# Side-chain swaps in a minibinder for a Porphyromonas SMI1/KNR4 protein

The binder covers a patch of helix, strand and loop on an SMI1/KNR4 family protein from Porphyromonas, where acidic side chains mingle with methionines and serines. Every structure and binding effect described here is computed rather than measured.

Target: MELDRIKELAIYLSGGNSYVEIYPQYGKLTILRNIGKIPGECDAQYVDFLCFSNGLKAYDYVFYGFKSKELRPYMHENIGDLWVMDCMLAGTFWGFGASSSGYNFGYVKKKDTQGNHYIGFYDMSYPEEVTLIASSFNIFMWKFLSGVKVAIKEGADIPILDAAWFHGIGESYYHDEELFSSEEAGRDFRYEL

Starting binder: DILEILRKKLERIGFNDEEIDEILKETIELVEKDPDISFGEENLTEVLRLAAKVAKKYLAKKQ

Predicted complex (target, then binder):
């Protein structure tokens, strides 16, 4: 999945008072400097996305960016707050976004065959369970924005884009062969921390 | 129930009942001050973020 297609979809959805907000671009060196202050790992796909949009809001879903005059909430605060309240995630779940109802999206340590980190899902209501939902950030974001597009077209209030959605309906927007061929696929996509 | 979720998470961190009661009380006060937040499930993330900020204060006192 290419970043340019993700950018085009995000720009399209942000037009005309949609529920999608794109934030100002951030310089790559500034992004890399700030990422280096946070324990754990993300990869180049997230960095390149932040170069396009330093965070993103879609309905009640917020994807974090780094401190700026225009952007809240900040990556440092959100990852830190999650690791305080769910301490088993510290150092192993790099949470880059959340919904208002407690869905969290983040990098896990597992990598795909291209060296990209898998994306995990964590519901704050169900402690200690992380579920793999995508083999890369770009696949995740494409599926997510495709789900948002459908919700906007149908006039839905708030889309429910949980793990089951990514494994089911989300596959119709992109088949994640690596995810469905992983060991975790045989365990309902559960990821052991 | 958000408060029960909070209590369980605070127990896992290692707070005793007295500390948990204080953290919950302060968290409730912060939620009540913000007109955009309530204890509905649709606010779980923001309530937990407020609770994390309160809990950090009590963790700092332990060190």
């Amino acid at each position: 999945m290419e970043l340019d297609r993700i950018k085009e979809l995000a720009i399209y959805l942000s037009g005309g008072n949609s529920y999608v907000e794109i934030y100002p671009q951030y310089g790559k060196l500034t992004i890399l400097r700030n990422i280096g202050k946070i324990p754990g790992e993300c990869d180049a796909q997230y960095v390149d996305f932040l170069c396009f949009s330093n965070g993103l809001k879609a309905y009640d879903y917020v994807f974090y960016g780094f401190k700026s005059k225009e952007l809240r909430p900040y990556m440092h605060e959100n990852i830190g707050d999650l690791w305080v309240m769910d301490c088993m995630l510290a150092g192993t779940f790099w949470g880059f976004g959340a919904s208002s109802s407690g869905y969290n999206f983040g990098y896990v340590k597992k990598k795909d065959t291209q060296g990209n980190h898998y994306i995990g899902f964590y519901d704050m209501s169900y402690p200690e369970e992380v579920t793999l939902i995508a083999s890369s950030f770009n696949i995740f974001m494409w599926k997510f924005l495709s789900g948002v597009k459908v919700a906007i077209k149908e006039g839905a209030d708030i889309p429910i884009l949980d793990a089951a959605w990514f494994h089911g309906i989300g596959e119709s927007y992109y088949h994640d062969e690596e995810l469905f061929s992983s060991e975790e696929a045989g365990r309902d996509f559960r990821y052991e921390l | 129930d958000i408060l029960e979720i909070l209590r369980k998470k605070l127990e896992r961190i290692g707070f005793n009942d007295e500390e948990i009661d204080e953290i919950l009380k302060e968290t409730i006060e912060l939620v009540e001050k913000d007109p955009d937040i309530s204890f509905g499930e649709e606010n779980l993330t923001e309530v937990l973020r407020l609770a994390a900020k309160v809990a950090k204060k009590y963790l700092a006192k332990k060190q």

The binder's first and third helices lie over target Asp81, Met85, Asp86 and Met124, while the loop leading into helix 3 meets Ser100. Below, positions up to 63 are the binder's and higher numbers are the target's. Each candidate is made from, and compared with, the best design so far, called the parent sequence.

## L48N

Problem: Is L48N predicted to improve binding, or is it a liability?

Solution: It greatly improves predicted binding. Leu48, in helix 3, rests against target Met124. Asparagine keeps that contact, reaches Met85 and hydrogen-bonds to Asp86, while binder Arg12 and Ile13 gain contact with Cys87. An amide probably suits this spot because it can satisfy a carboxylate, which leucine cannot. This candidate becomes the parent sequence.

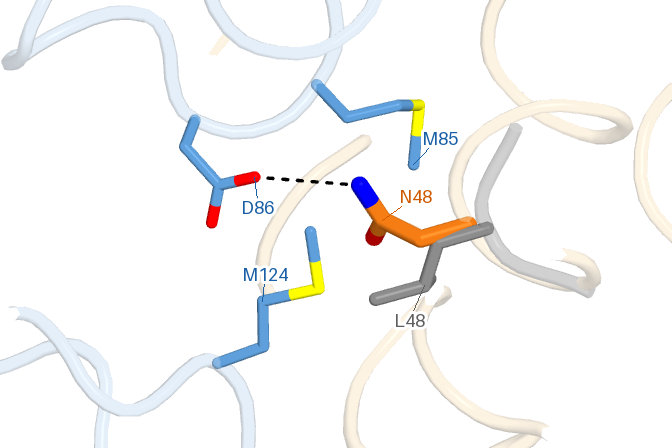
L48N beside target Met85, Asp86 and Met124, with the old side chain gray, the new one orange and target residues blue. The close-ups each come from a single predicted structure, whose polar contacts are dashed; only those that persist from model to model count as bonds in the text.

## D1S/I2V/E42K/L50Y

Problem: We need a binder at least as good as the parent sequence. Does D1S/I2V/E42K/L50Y clear that bar?

Solution: Yes, and it is predicted to surpass it. Positions 1, 2 and 50 make no lasting target contact, and loop residue 42 keeps its backbone hydrogen bond to Ser100. Binder Arg49 gains a hydrogen bond to Tyr64. Shedding negative charge may help near an acidic surface, but no swap can be credited alone. All four carry forward into the new parent sequence.

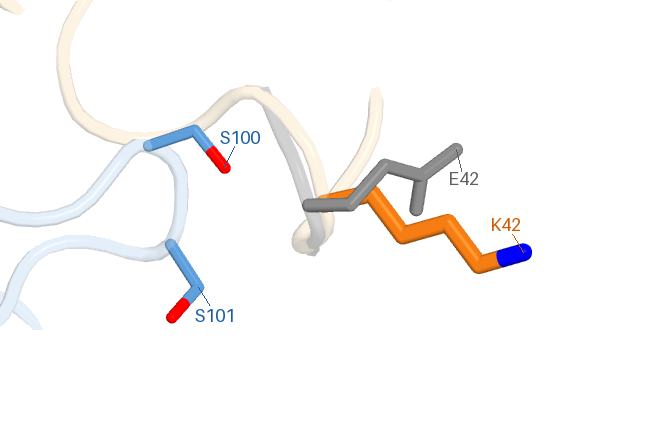
E42K beside target Ser100 and Ser101.

## E41A

Problem: Choose one predicted label for E41A: beneficial, detrimental or neutral.

Solution: Neutral. Loop residue Glu41 only grazes Ser100 and Ser101, and alanine still brushes Ser101, so there is apparently little to lose. The parent sequence stays.

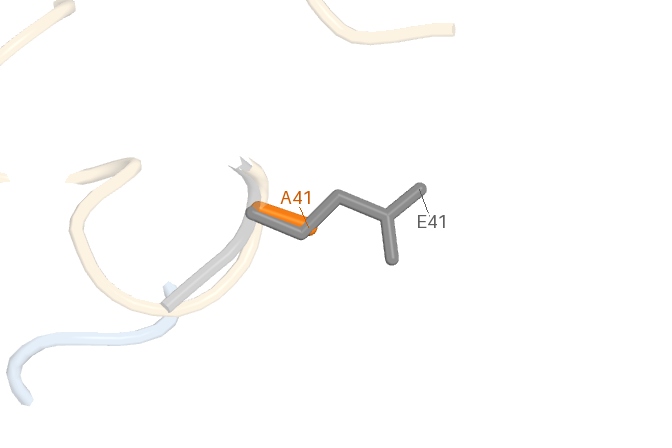
E41A, with no target residue near enough to draw.

## L6F/L10F/K42M/L44A

Problem: What is the computed binding verdict on L6F/L10F/K42M/L44A?

Solution: Unfavorable: much weaker predicted binding. Both helix 1 phenylalanines lean on Met85, but Ala44 gives up leucine's contacts with Ser101, Met124 and Ser125. Position 42 loses its bond to Ser100, and Asn48 its bond to Asp86. Extra aromatic bulk may be poor compensation.

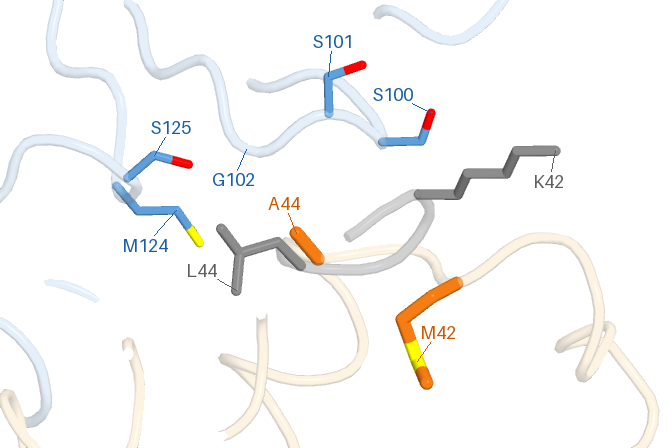
L44A and K42M near target Ser100, Ser101, Met124 and Ser125.

## I5L/K9M/A55M/L59I

Problem: Does I5L/K9M/A55M/L59I leave predicted affinity intact?

Solution: No, it drops sharply. In helix 1, Lys9 forms a salt bridge with Asp86 and a hydrogen bond to the Met124 backbone; uncharged methionine makes neither. Leu5 adds contact with Pro127 and Met55 settles against Val84 and Met85, while position 59 slips off Val84. The missing amine is a plausible cause, though untested alone here.

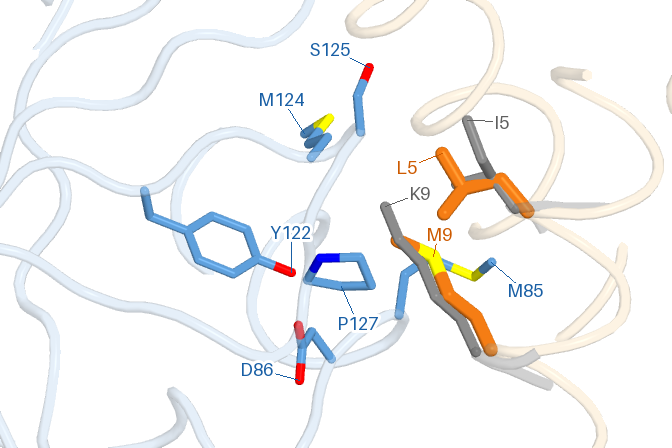
K9M and I5L near target Asp86, Met124, Ser125 and Pro127.

## K9A/E41R/L44F/T45S

Problem: Is K9A/E41R/L44F/T45S a weaker or stronger partner for the target?

Solution: Much weaker, the prediction suggests. Ala9 retains only Met85. At the start of helix 3, Phe44 loses Ser125, and Ser45 loses threonine's contact with Met124 and bond to the Gly102 backbone. Arg41's new hydrogen bond to Ser125 apparently cannot offset these losses.

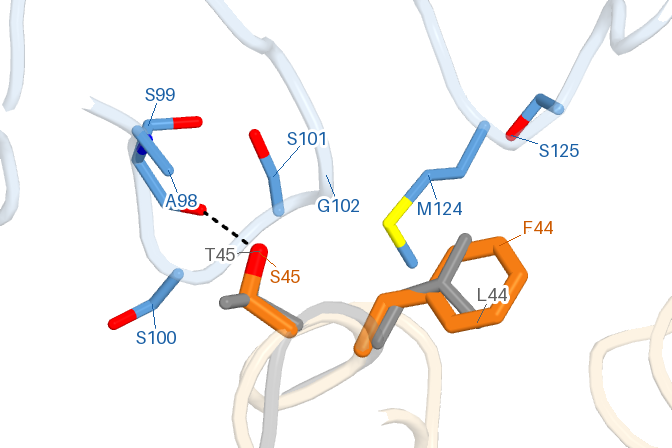
T45S and L44F near target Ser99, Ser100, Gly102 and Met124.

## K9R/E41L/N43S/R49K

Problem: Should K9R/E41L/N43S/R49K help binding or hinder it?

Solution: It is a serious predicted liability. Arg9 keeps the Asp86 salt bridge and adds a bond to Tyr122, but Asn48 lets go of Asp86. In helix 3, Lys49 loses arginine's Asp81 salt bridge, Tyr64 bond and Pro73 contact. Loop positions 41 and 43 remain peripheral. Charge is conserved at 9 and 49, so side-chain shape and reach may matter too.

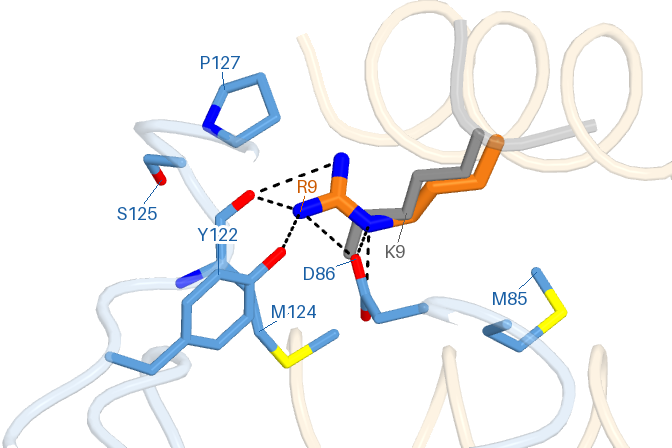
K9R beside target Asp86, Tyr122 and Met124.

## A51V

Problem: Does A51V at least match the parent sequence?

Solution: No, its predicted binding falls short. Either residue at this helix 3 position touches Met85, but with valine the Asn48–Asp86, Ile13–Cys87 and Leu44–Ser101 contacts disappear. The branched side chain probably nudges the binder out of a close fit.

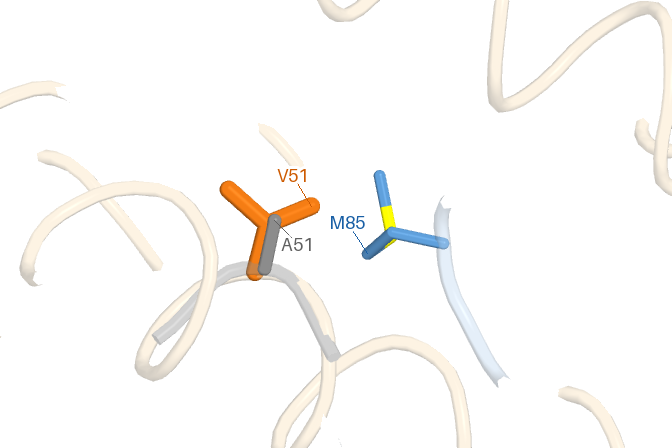
A51V beside target Met85.

## R49Y

Problem: Is R49Y expected to be beneficial, detrimental or neutral?

Solution: Detrimental. Tyrosine still hydrogen-bonds to Tyr64 and lies against Asn78 and Asp81, but arginine's salt bridge to Asp81 and bond to Asn78 are gone. A neutral ring seems an incomplete substitute for the charged guanidinium group.

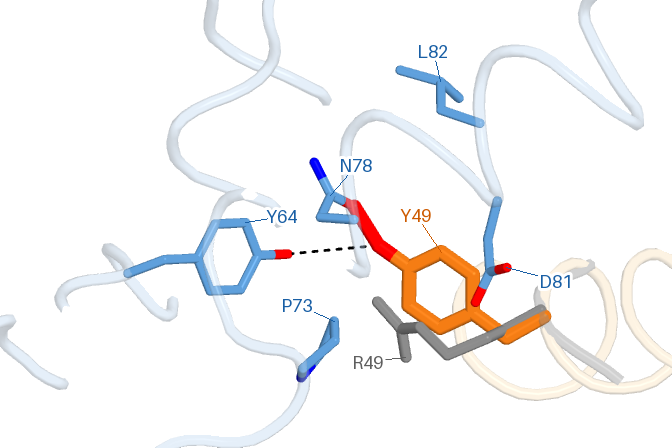
R49Y among target Tyr64, Pro73, Asn78 and Asp81.

## I13K/P35E/L44K/N48R

Problem: What is the verdict on I13K/P35E/L44K/N48R?

Solution: Indifferent: no real change in predicted binding. Arg48 replaces asparagine's hydrogen bond to Asp86 with a salt bridge and also bonds to Asn104, consistent with this position favoring a polar partner for the acid. Lys44 keeps Ser101 and Met124 and bonds to Ser125. Lys13 keeps Cys87 but loses Met85, and position 35 stays off the interface. Gains and losses may cancel, and the parent sequence stays.

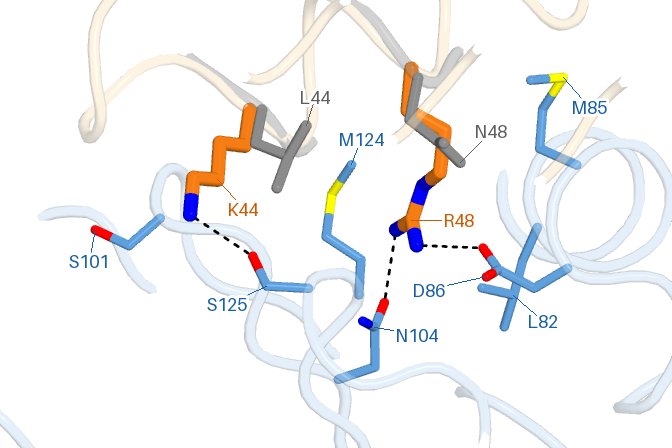
L44K and N48R near target Asp86, Asn104, Met124 and Ser125.

## L6T/K9R/K42A/N43S

Problem: Does predicted affinity survive L6T/K9R/K42A/N43S intact?

Solution: No, it falls steeply. Arg9 retains the Asp86 salt bridge but loses the Met124 backbone bond and Pro127 contact. Thr6 and Ala42 no longer engage the target, although Ser43 now rests on Ser100. Again, a positive charge at position 9 does not guarantee the parent sequence's fit.

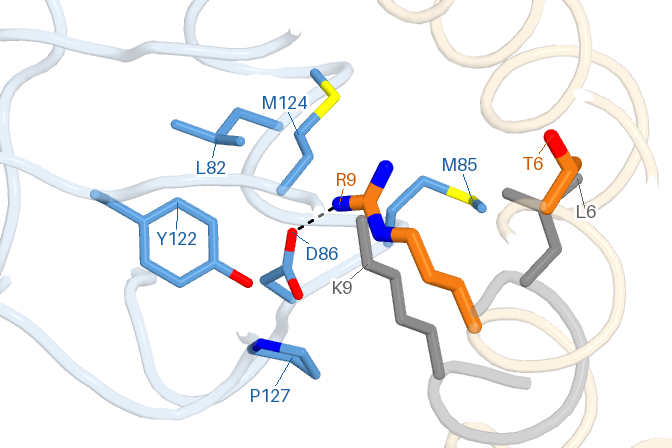
K9R and L6T near target Met85, Asp86 and Met124.

## L10A/I13R/A55I/L59V

Problem: Does L10A/I13R/A55I/L59V make a weaker or stronger partner?

Solution: Weaker, by prediction. Leu10 and Ile13 cover Met85 from helix 1, and both contacts vanish, with Arg13 bonding to the Val84 backbone instead. Ile55 gains contact with Val84 and Met85, while Val59 makes none. Uncovering that side of the hydrophobic methionine may cost more than helix 3 recovers.

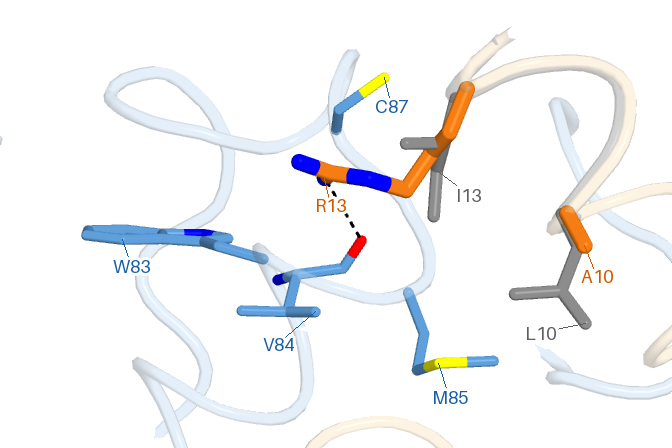
I13R and L10A near target Val84, Met85 and Cys87.

## K9Q/R12F/N43F/R49Q

Problem: Is K9Q/R12F/N43F/R49Q an improvement or a liability?

Solution: A major predicted liability. The candidate cannot be placed reliably on the target, so its contacts are unknown. The swaps remove the charges facing Asp86 and Asp81, plus the arginine that touches Cys87 and Met88 and bonds to the Pro127 backbone; any of these could contribute.

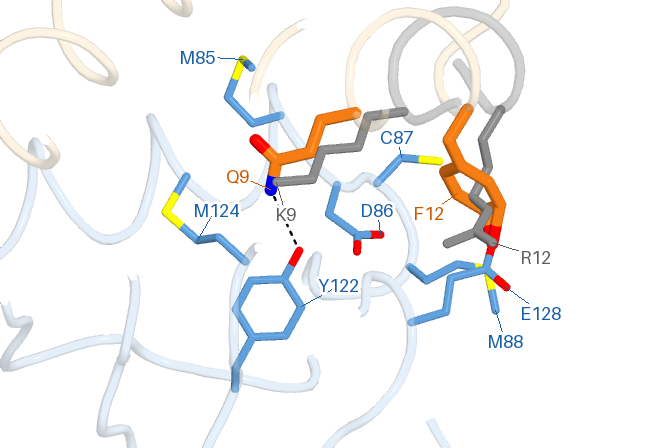
K9Q and R12F near target Asp86, Cys87 and Met88.

## K9E

Problem: Does K9E meet the standard set by the parent sequence?

Solution: No, predicted binding falls far short. Glutamate still touches Met85 but puts a negative charge beside Asp86. The salt bridge and Met124 backbone bond disappear, as does Asn48's bond to Asp86. This lone swap ties the loss to position 9, probably through both lost attraction and added repulsion.

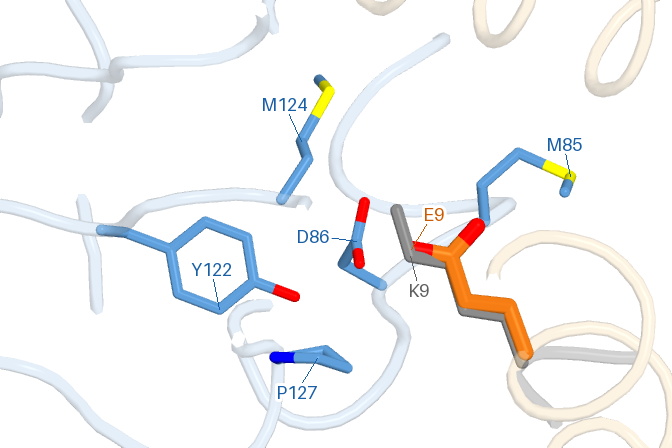
K9E beside target Met85, Asp86 and Met124.

## R49E

Problem: Which predicted label fits R49E: beneficial, detrimental or neutral?

Solution: Strongly detrimental. Glutamate retains only the Pro73 contact, losing Tyr64, Asn78 and Asp81. It can neither donate hydrogen bonds nor pair with an aspartate, which may explain why it fares worse than tyrosine.

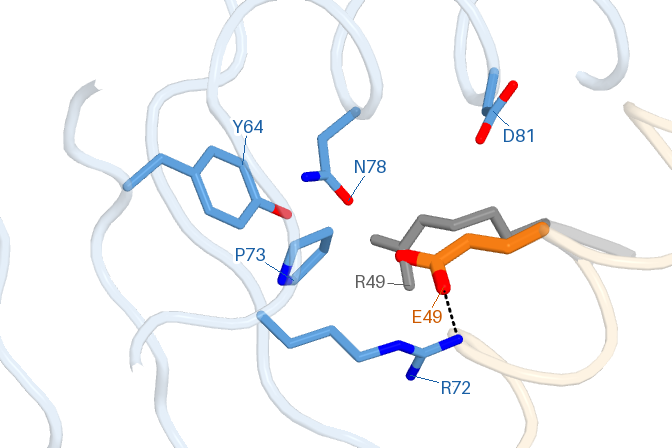
R49E among target Tyr64, Pro73, Asn78 and Asp81.

## K9P/R12A/T45I/R49K

Problem: How does the binding prediction judge K9P/R12A/T45I/R49K?

Solution: Unfavorable: far weaker predicted binding, with no dependable bound arrangement to inspect. Proline removes Lys9's charge and may disrupt helix 1, Ala12 has little reach, and Ile45 lacks threonine's hydroxyl. With Arg49 also replaced, the causes cannot be separated.

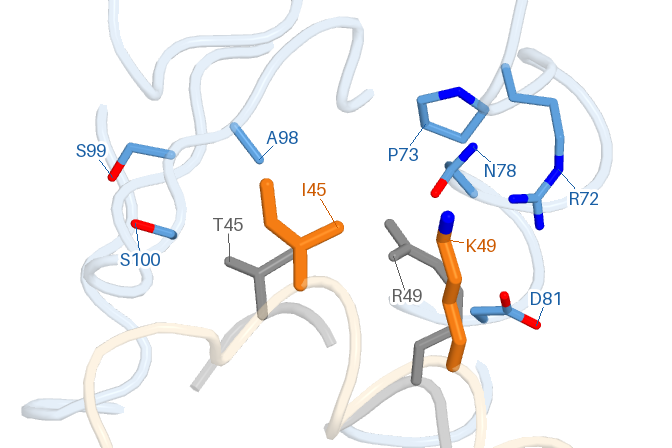
T45I and R49K near target Asn78, Asp81, Ser99 and Ser100.

## I5S/E41S/L44S/A52W

Problem: Is affinity expected to hold with I5S/E41S/L44S/A52W?

Solution: No, predicted affinity plunges, and the binder's placement is uncertain. In the parent sequence, Ala52 sits against Asp81 and Val84, where tryptophan probably lacks room. Serines at 5 and 44 also remove hydrophobic side chains lying against Ser125, so crowding is only one possible cause.

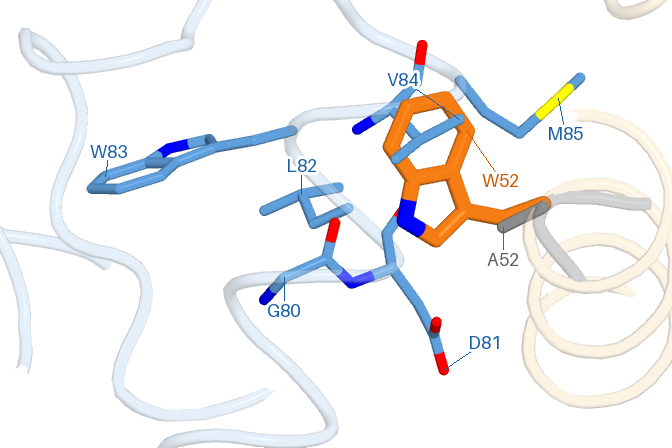
A52W, overlaid on the earlier design's pose, near target Asp81, Val84 and Met85.

## K42Q/L44K/T45V/R49Q

Problem: Is K42Q/L44K/T45V/R49Q the weaker or stronger partner?

Solution: Much weaker, it appears from the prediction. Val45 fits against Ala98 through Ser100 but, lacking a hydroxyl, loses the bonds to the Ser99 and Gly102 backbones. Gln49 keeps only the Asn78 bond, and position 42 loses its Ser100 bond. L44K also appears in a neutral candidate, so suspicion falls more on the other swaps.

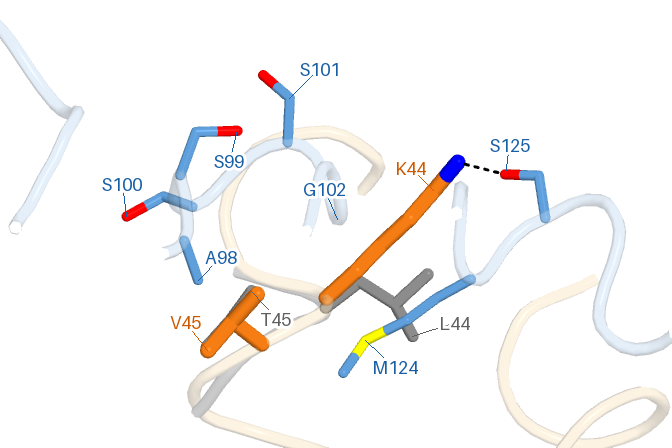
T45V and L44K near target Ser99, Ser100, Gly102 and Ser125.

## The resulting design

The best design is D1S/I2V/E42K/L48N/L50Y, predicted to bind far better than the start, with a confidently modelled interface.

Final binder: SVLEILRKKLERIGFNDEEIDEILKETIELVEKDPDISFGEKNLTEVNRYAAKVAKKYLAKKQ

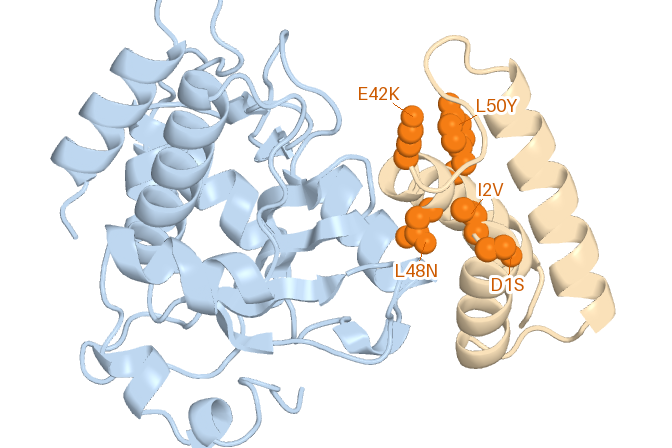
The whole complex, with the target pale blue, the binder pale orange and side chains changed from the start as orange spheres.

## What this target wants

The predictions favor positive, hydrogen-bonding side chains opposite the target's aspartates: binder Lys9 at Asp86, and Arg49 at Asp81, which Lys53 and Lys56 also engage. Position 48 favors a polar partner for Asp86. Asparagine gives a large predicted gain, and arginine is tolerated in combination.

Around target Met85 and Cys87, the favored design keeps hydrophobic Leu10 and Ile13, with Arg12 alongside, and small alanines at 51 and 52. At the Ser100 loop, it uses backbone hydrogen bonds, Thr45's hydroxyl and a side chain at 44 long enough to reach Ser101 and Ser125. Apart from position 51, these preferences are inferred from contacts and combined swaps. Position 41 tolerates alanine.

The predictions argue against acids at 9 or 49, tyrosine at 49 and added bulk at 51, and probably at 52. They also caution against treating lysine and arginine as interchangeable at 9 and 49, or trading the polar network for extra hydrophobic contact.